Editing a nanobody against the helical face of ORF19

An arginine projects from a helix of ORF19, a protein of Nitrosopumilaceae spindle-shaped virus, and the CDR3 loop of the starting nanobody gathers around it. The structures described here and the direction of each binding change come from computation, and none has been checked by measurement.

The target sequence is MAKRGLDIMSLIVHLLNQISQYEVGNIDKLPTVKEYKKLFNSLDFDEIDNFLRGCESHISSVQKTEHLVESQKKDICHNVLVLYKMAKPIATKKMKSRLMGDLKQ

The starting nanobody is EVQLVESGGGLVQAGGSLRLFCAASGFDSSGYSSAWLRQAPGKRREWVALIFVSGSTDYADSVKDRFTISRDNAKNTVSLQMNSLKPEDTAIYFCARALPNGPNLWGQGTQVTVSS

Predicted structure:
């Protein structure tokens, strides 16, 4: 159910590409932690849940990719985990807020 | 009819274990995030554990490493394994499902009593 036409896997790939471009020196800086958090907070409940799922799916896919050497797999999976670790607490907060809203009533 | 029904509660001595179950009927709950919450006498209902559609989990600090939430999509159930139970775990335990575009679903609760 894509409410705004947002493709979560495209977002994941885009963020990973930014990290890769920074790592090779093609861009000078990455978004700050605050900027990543702003992005994740802008996602609705389903979108951030799908982001977590997409991250896990991508790690699995990378680990099965035969044309990548082990150091490349390790680097890509590390970068996915960085994004995942930033998104997960925000996803938890969104779910808790939704459930606690019911308890006020 | 769409409903969630908790089971598995009971009386257990401190240090013991229980497994709670939350059965969904009238809908396929595999596409929904799920949670366990609890309410102790005279206290507000608090979250305990949650499991996202992705399978990712999170826990309240007070139960971390003692409780495990899990999902069985074939049985349309979510469960909570509770180990090393303490008297302060005594509460009514509720399961919930977070719906994308509607009110959340709640079960009616199952009582867990931990005696010392």
């Amino acid at each position: 159910m894509a409410k705004r036409g947002l493709d979560i896997m495209s977002l994941i790939v885009h963020l990973l590409n930014q990290i890769s471009q920074y790592e090779v020196g093609n861009i000078d800086k990455l978004p700050t932690v605050k900027e990543y958090k702003k992005l994740f907070n802008s996602l609705d409940f389903d979108e951030i849940d799908n982001f977590l799922r997409g991250c896990e799916s991508h790690i699995s896919s990378v680990q099965k990719t035969e044309h990548l050497v082990e150091s490349q797999k390790k680097d890509i999976c590390h970068n996915v985990l960085v994004l995942y670790k930033m998104a997960k607490p925000i996803a938890t907060k969104k779910m808790k807020s939704r459930l606690m809203g019911d308890l006020k009533q | 009819e769409v409903q969630l029904v908790e089971s598995g509660g009971g009386l257990v001595q401190a240090g013991g274990s229980l497994r709670l179950f939350c059965a969904a009927s009238g809908f396929d709950s595999s596409g929904y995030s799920s949670a366990w919450l609890r309410q102790a006498p005279g206290k507000r209902r608090e979250w305990v554990a949650l499991i996202f559609v992705s399978g990712s989990t999170d826990y309240a600090d007070s139960v971390k490493d003692r409780f495990t939430i899990s999902r069985d999509n074939a049985k349309n159930t979510v469960s909570l394994q509770m180990n090393s139970l303490k008297p302060e775990d005594t509460a009514i335990y509720f399961c919930a499902r977070a719906l994308p575009n509607g009110p959340n679903l709640w079960g009616q609760g199952t009582q867990v009593t931990v005696s010392s």

Numbering is sequential along each chain rather than by an antibody scheme. The arginine, target Arg98, hydrogen bonds to the CDR3 backbone and to binder Asn104. In CDR2, binder Phe52 rests against target Asp49, Leu52, Ala91 and Met95. The framework also takes part, with binder Trp106 covering target Leu99, Asp102 and Leu103. Each variant is compared with the parent sequence, meaning the best design so far.

The first variant combines S33K, L99N and N104R. Binder Ser33, in CDR1, touches target Phe45 and Met95 and hydrogen bonds to Asp49. In CDR3, the Leu99 backbone bonds to target Arg98, while binder Asn104 bridges target Arg98 and Asp102. Together the edits are predicted to strongly disfavor binding and are dropped. No reliable pose emerges, but long cationic side chains may be poor substitutes for these compact polar ones.

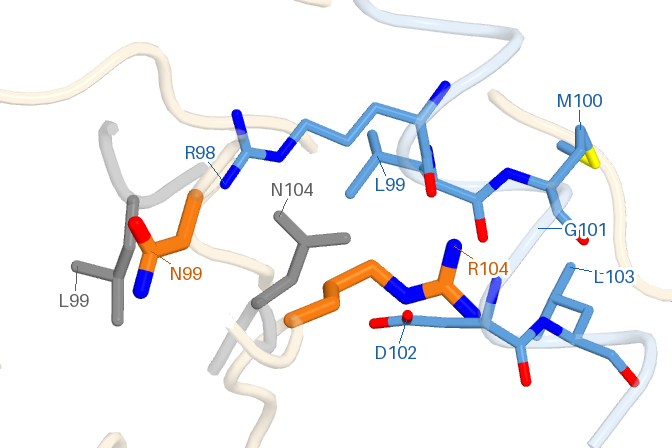
N104R and L99N are overlaid on the parent pose near target Arg98 and Asp102, with old side chains gray, new ones orange and target residues blue. The close-ups each come from a single predicted structure, whose polar contacts are dashed; the text goes by what most predictions agree on, which may be fewer bonds.

The next variant carries A35R, V53T and D58G. Binder Ala35 grazes target Met95 and Leu99, Val53 meets target Asp49 through backbone and side chain, and Asp58 hydrogen bonds to target Thr92. Introduced into this binder, the set is a large predicted setback. The complex cannot be modelled confidently, though an arginine crowding the nonpolar surface near binder position 35 is one plausible cause.

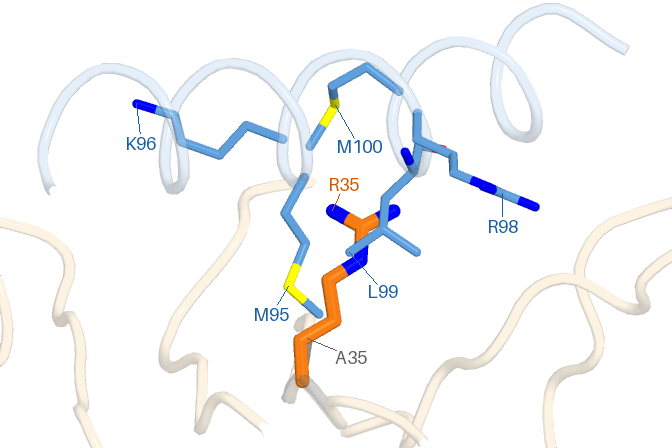
A35R is overlaid on the parent pose near target Met95, Arg98 and Leu99.

S33K now appears with A98P and N104D. Binder Ala98 lies against target Phe45, while Ser33 and Asn104 hold their bonds to target Asp49, Arg98 and Asp102. The variant is expected to lose affinity and is set aside. Its placement is uncertain, but an aspartate at binder position 104 could repel target Asp102.

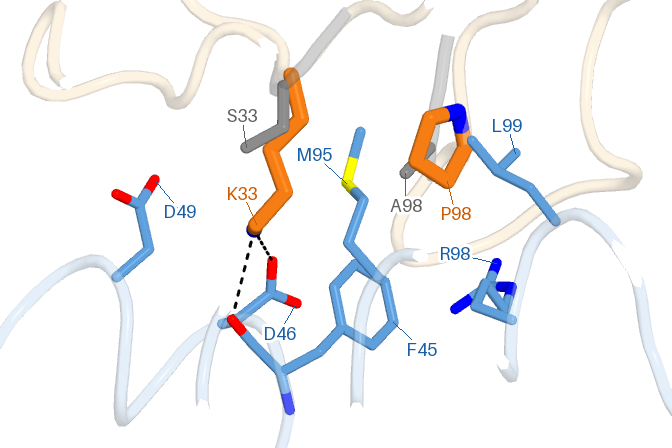
S33K and A98P are shown with target Phe45, Asp49, Met95 and Arg98.

Another variant joins S33D, S54K and A96G. Binder Ser33 bonds to target Asp49, Ser54 lies against target Leu52 and Arg53, and Ala96 just reaches target Leu99. In the calculation these edits strongly disfavor binding. With no dependable pose, repulsion is only a suggestion: the new aspartate would face target Asp49, and the new lysine target Arg53.

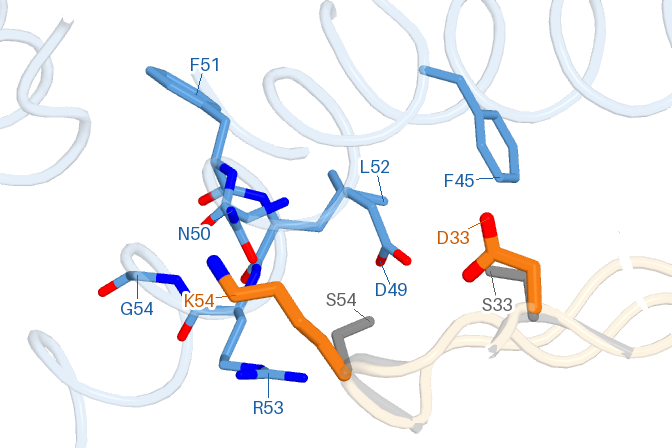
S54K and S33D are overlaid on the parent pose near target Phe45, Asp49 and Arg53.

S56D, A96Y and P100L follow. Binder Ser56 hydrogen bonds to target Tyr84, Ala96 sits near target Leu99, and Pro100 touches target Asp46 while its backbone bonds to target Arg98. The combination is a large computed setback, so the parent sequence stands. The geometry is unresolved, although tyrosine may be too bulky for the space an alanine fills.

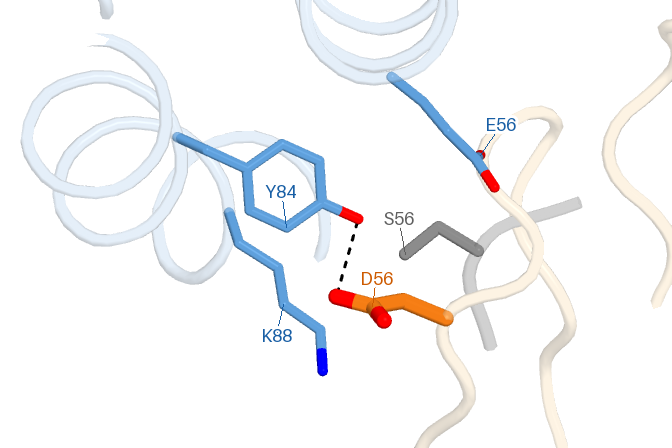
S56D is shown with target Glu56, Tyr84 and Lys88.

N101G alone changes a CDR3 asparagine that only brushes target Lys3 and Arg98. The variant is predicted to keep about the affinity of the parent sequence and is not adopted. The glycine backbone bonds to target Asp46, but binder Ser33 and Phe52 lose some packing, and these effects may cancel.

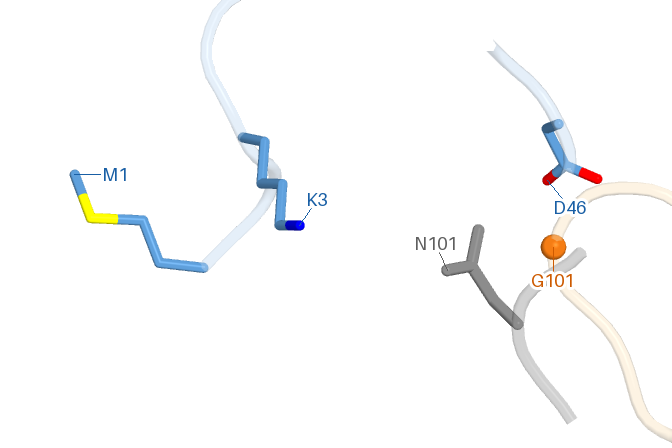
N101G is shown with target Met1, Lys3 and Asp46.

The next edits are D28T, D58E and A98L. Binder Asp28 has no lasting contact, Asp58 bonds to target Thr92, and Ala98 touches target Phe45. The edits are predicted to favor binding, and this variant becomes the parent sequence. Binder Glu58 forms a salt bridge with target Lys88, and Leu98 spreads across target Phe45, Met95, Arg98 and Leu99, while binder Thr28 stays out of contact. Both the longer acid and the fuller hydrophobic packing probably help, but their shares cannot be separated.

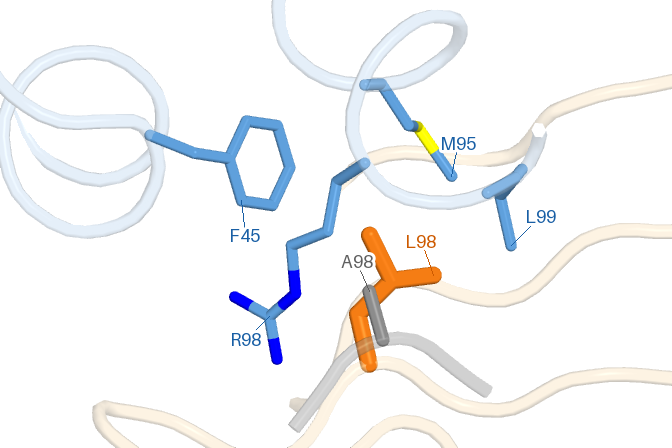
A98L is shown with target Phe45, Met95, Arg98 and Leu99.

Y32Q, N101G and P103R are made on this background. Binder Tyr32 makes no steady contact, the Asn101 backbone now bonds to target Asp46, and Pro103 skims target Arg98. The set is a predicted improvement for binding and is carried forward. Binder Gly101 keeps the bond to target Asp46, and the Arg103 backbone takes over from Gly102 in bonding to target Arg98. The loop may settle more easily without the proline, but the contacts do not clearly explain the gain.

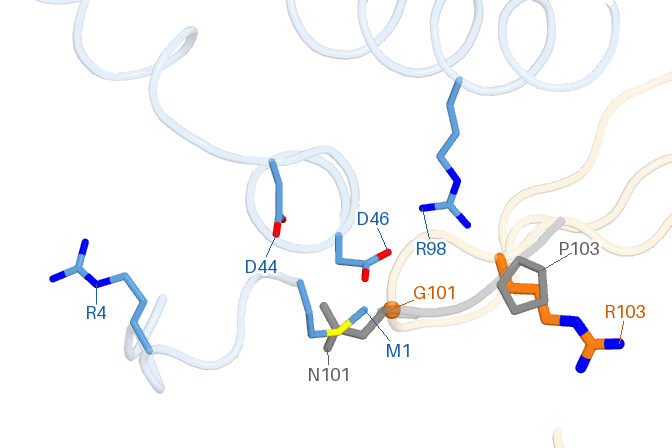
N101G and P103R are shown with target Asp44, Asp46 and Arg98.

Next come S56N, E58S and L99Y. Binder Ser56 and Glu58 both engage target Lys88, and the binder's Leu99 backbone bonds to target Arg98. The variant is expected to lose much affinity. Binder Asn56 finds hydrogen bonds to target Glu56 and Tyr84, and Tyr99 preserves the backbone bond, but Ser58 scarcely reaches target Thr92. Giving up the interactions with target Lys88 probably costs more than the new bonds return.

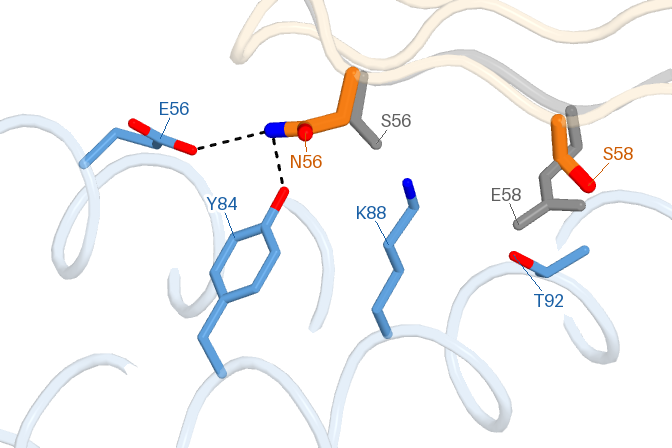
S56N and E58S are shown with target Glu56, Tyr84, Lys88 and Thr92.

F52Y, V53L and S54A alter consecutive CDR2 residues. Binder Phe52 nestles among target Phe45, Leu52, Lys88, Ala91, Thr92 and Met95, with Val53 against target Asp49 and Arg53, and Ser54 against target Leu52. As modelled, the edits strongly disfavor binding. The tyrosine keeps its packing and bonds to target Thr92, the leucine also reaches target Asn50, and the alanine shifts to target Arg53. However, binder Ser56 loses its bond to target Lys88 and Glu58 leaves target Thr92, so the added hydroxyl may disturb its neighbors.

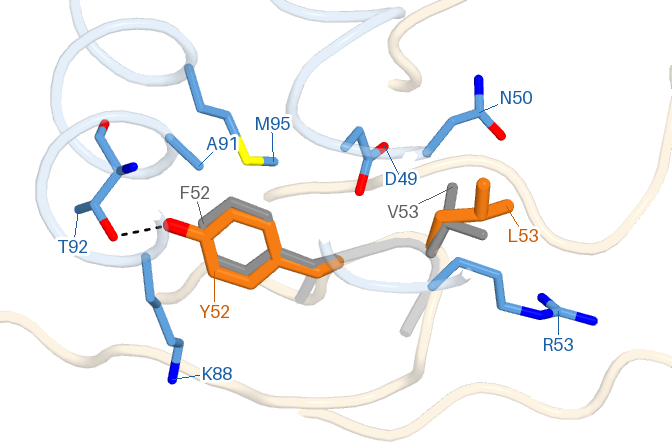
F52Y and V53L are shown with target Asp49, Arg53, Thr92 and Met95.

The following variant has E58G, A96W and G102W. Binder Glu58 pairs with target Lys88, Ala96 lightly touches target Leu99, and Gly102 passes close to target Asp46 and Arg98. The edits are a severe predicted setback and yield no trustworthy pose. Removing the salt bridge and inserting bulky rings at small positions could each contribute.

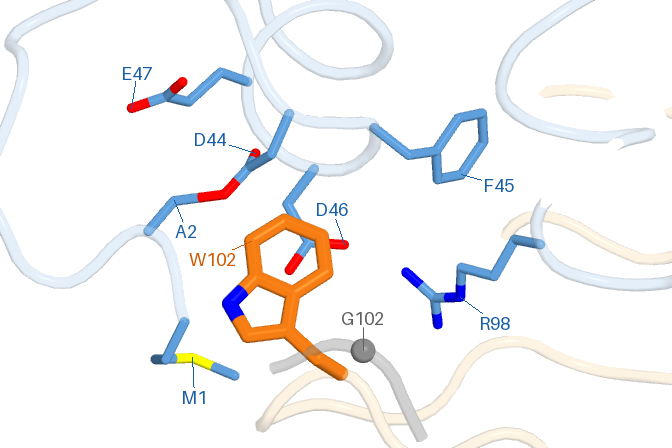
G102W is overlaid on the parent pose near target Phe45, Asp46 and Arg98.

V53T is now tested alone. Binder Val53 rests on target Asp49 and Arg53, with a backbone bond to the aspartate. The variant is predicted to gain affinity and becomes the parent sequence. Threonine keeps the backbone bond and adds a side-chain bond to target Asp49. A hydroxyl on a valine-like frame appears to suit this polar spot, a benefit that went unseen when the edit accompanied A35R and D58G.

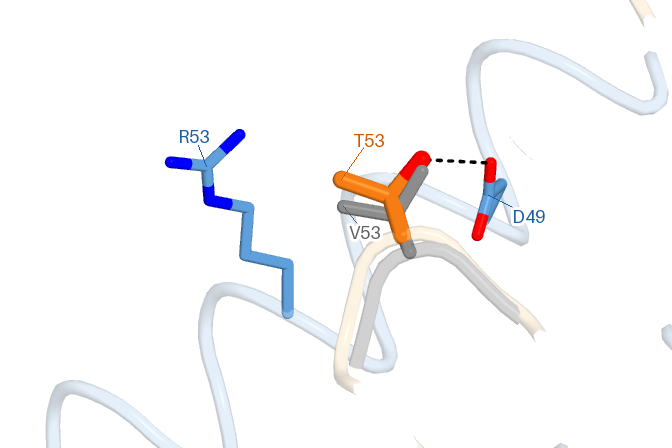
V53T is shown with target Asp49 and Arg53.

S33I replaces the binder serine that touches target Phe45 and hydrogen bonds to target Asp49. This edit is computed to strongly disfavor binding. Isoleucine contacts target Asp49 and Met95 but cannot supply the bond. Binder Thr53 also loses its backbone bond to target Asp49, and Phe52 parts from target Phe45. The position seems to need a small hydrogen bond donor, consistent with the earlier lysine and aspartate variants.

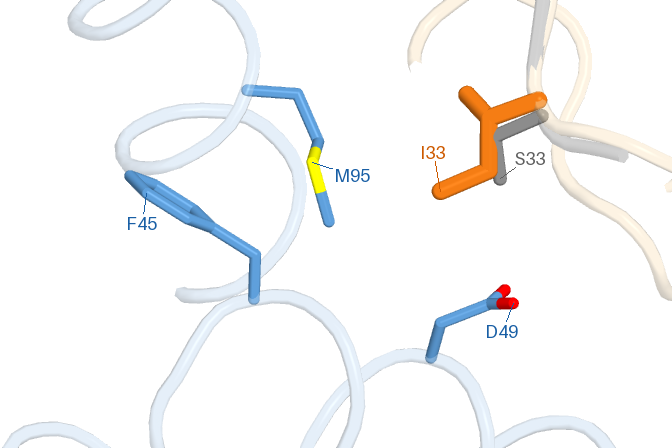
S33I is shown with target Phe45, Asp49 and Met95.

P100R changes a CDR3 proline that now only grazes target Asp46. Introduced into this binder, it is predicted to be a neutral change and is not kept. The arginine makes only glancing contact with target Asp46 and Asn50, suggesting that a nearby opposite charge offers little without a steady pairing.

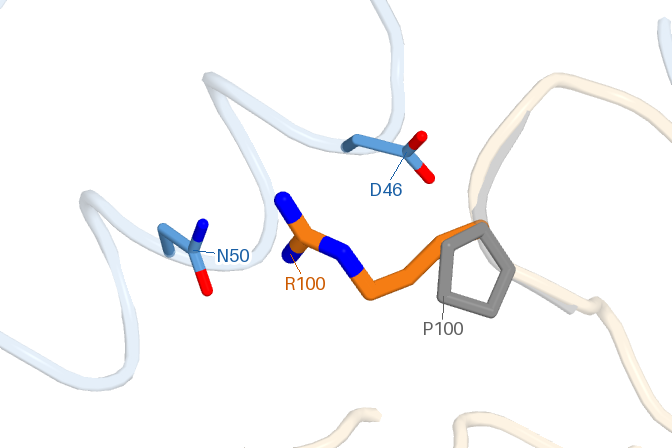
P100R is shown with target Asp46 and Asn50.

I51L exchanges isomers at a CDR2 position in marginal contact with target Met95. The variant is expected to retain roughly the same affinity, and the parent sequence stands. Leucine is just as peripheral, and the packing that binder Phe52 and Ser56 gain on target Lys88 apparently matters little.

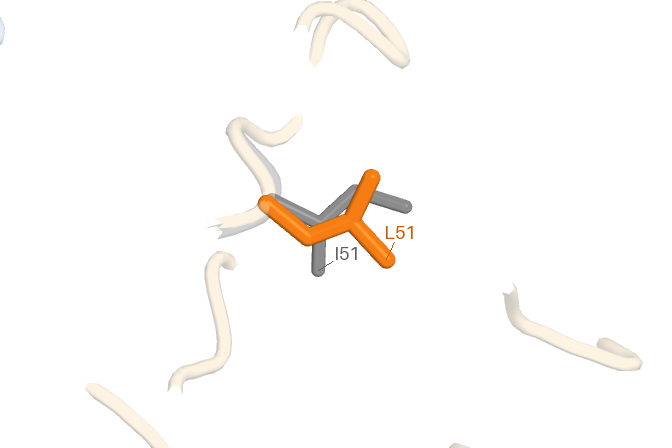
I51L is shown with no target residue near enough to draw.

L98K replaces the binder leucine lying across target Phe45, Met95, Arg98 and Leu99. The edit is predicted to strongly disfavor binding. No reliable complex is obtained, but lysine would bring a positive charge into a largely hydrophobic patch beside target Arg98, which is a likely source of the penalty.

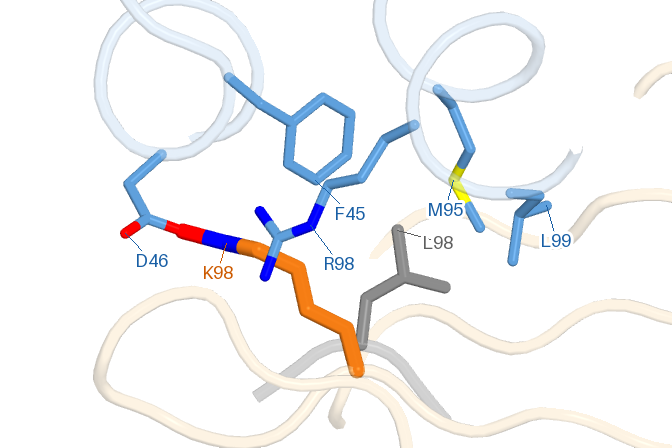
L98K is shown with target Phe45, Met95, Arg98 and Leu99.

T53Q is paired with G102Q. Binder Thr53 bonds to target Asp49 and leans on target Arg53, while Gly102 brushes target Asp46 and Arg98. The pair is a computed improvement and enters the parent sequence. Binder Gln53 hydrogen bonds to target Asp49, Asn50 and Arg53, the Gln102 backbone replaces that of Arg103 in bonding to target Arg98, and binder Ser54 gains a bond to target Tyr84. The wider polar network is a plausible cause, although neither edit is tested alone.

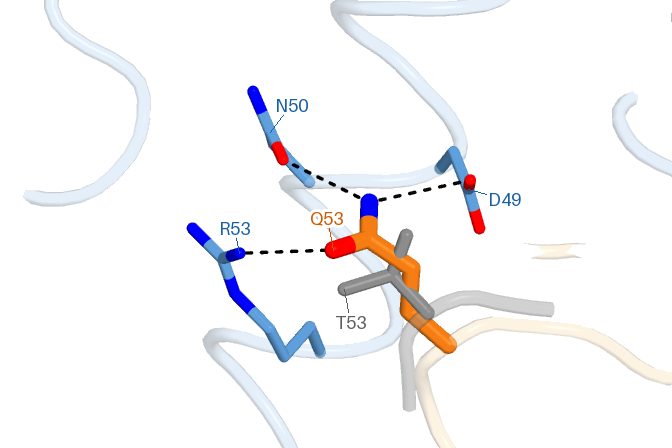
T53Q is shown with target Asp49, Asn50 and Arg53.

F52Y returns with L99G. Binder Phe52 lies among target Phe45, Leu52, Ala91, Thr92 and Met95, and binder Leu99 offers its backbone to target Arg98. The variant is predicted to lose considerable affinity and is discarded. Glycine keeps the backbone bond but may loosen the loop. Tyrosine leaves target Phe45 and again bonds to target Thr92 as binder Glu58 loses contact there. The repetition casts suspicion on the tyrosine without isolating it.

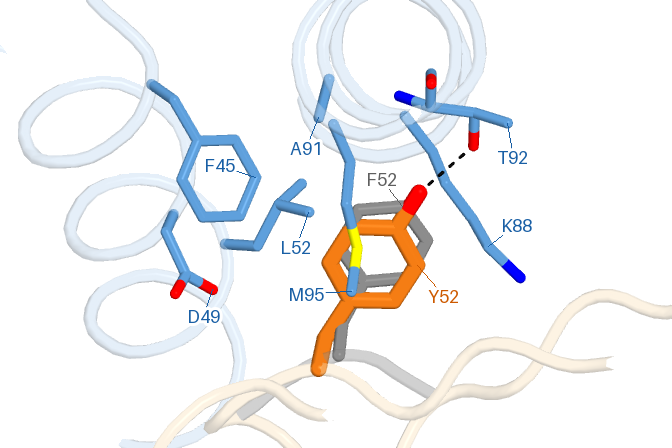
F52Y is shown with target Phe45, Leu52, Lys88, Thr92 and Met95.

The best design carries D28T, Y32Q, V53Q, D58E, A98L, N101G, G102Q and P103R, and is predicted to bind far better than the starting nanobody.

Its sequence is EVQLVESGGGLVQAGGSLRLFCAASGFTSSGQSSAWLRQAPGKRREWVALIFQSGSTEYADSVKDRFTISRDNAKNTVSLQMNSLKPEDTAIYFCARLLPGQRNLWGQGTQVTVSS

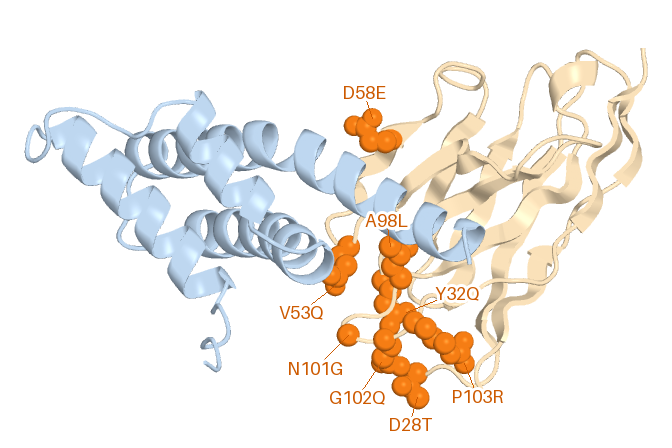
The whole final complex shows the target in pale blue, the binder in pale orange and the side chains that differ from the start as orange spheres.

The predictions favor a binder that covers target Phe45 and Met95 with nonpolar side chains, here phenylalanine at binder position 52 and leucine at 98, while framework Trp106 covers target Leu99 and Leu103. Around this core they favor polar residues of suitable reach: serine at binder position 33 for target Asp49, threonine or glutamine at 53 for the surface around that aspartate, and glutamate at 58 for target Lys88. The favored designs hold target Arg98 with the CDR3 backbone and keep binder Asn104 bridging it to target Asp102.

The clearest things to avoid are a bulky nonpolar residue at binder position 33 and a positive charge at 98. With less certainty, because the edits come in groups, the predictions also argue against tyrosine at 52, serine or glycine at 58, and large side chains at 35 or 96. A new hydrogen bond seems most useful when it leaves the neighboring polar contacts intact.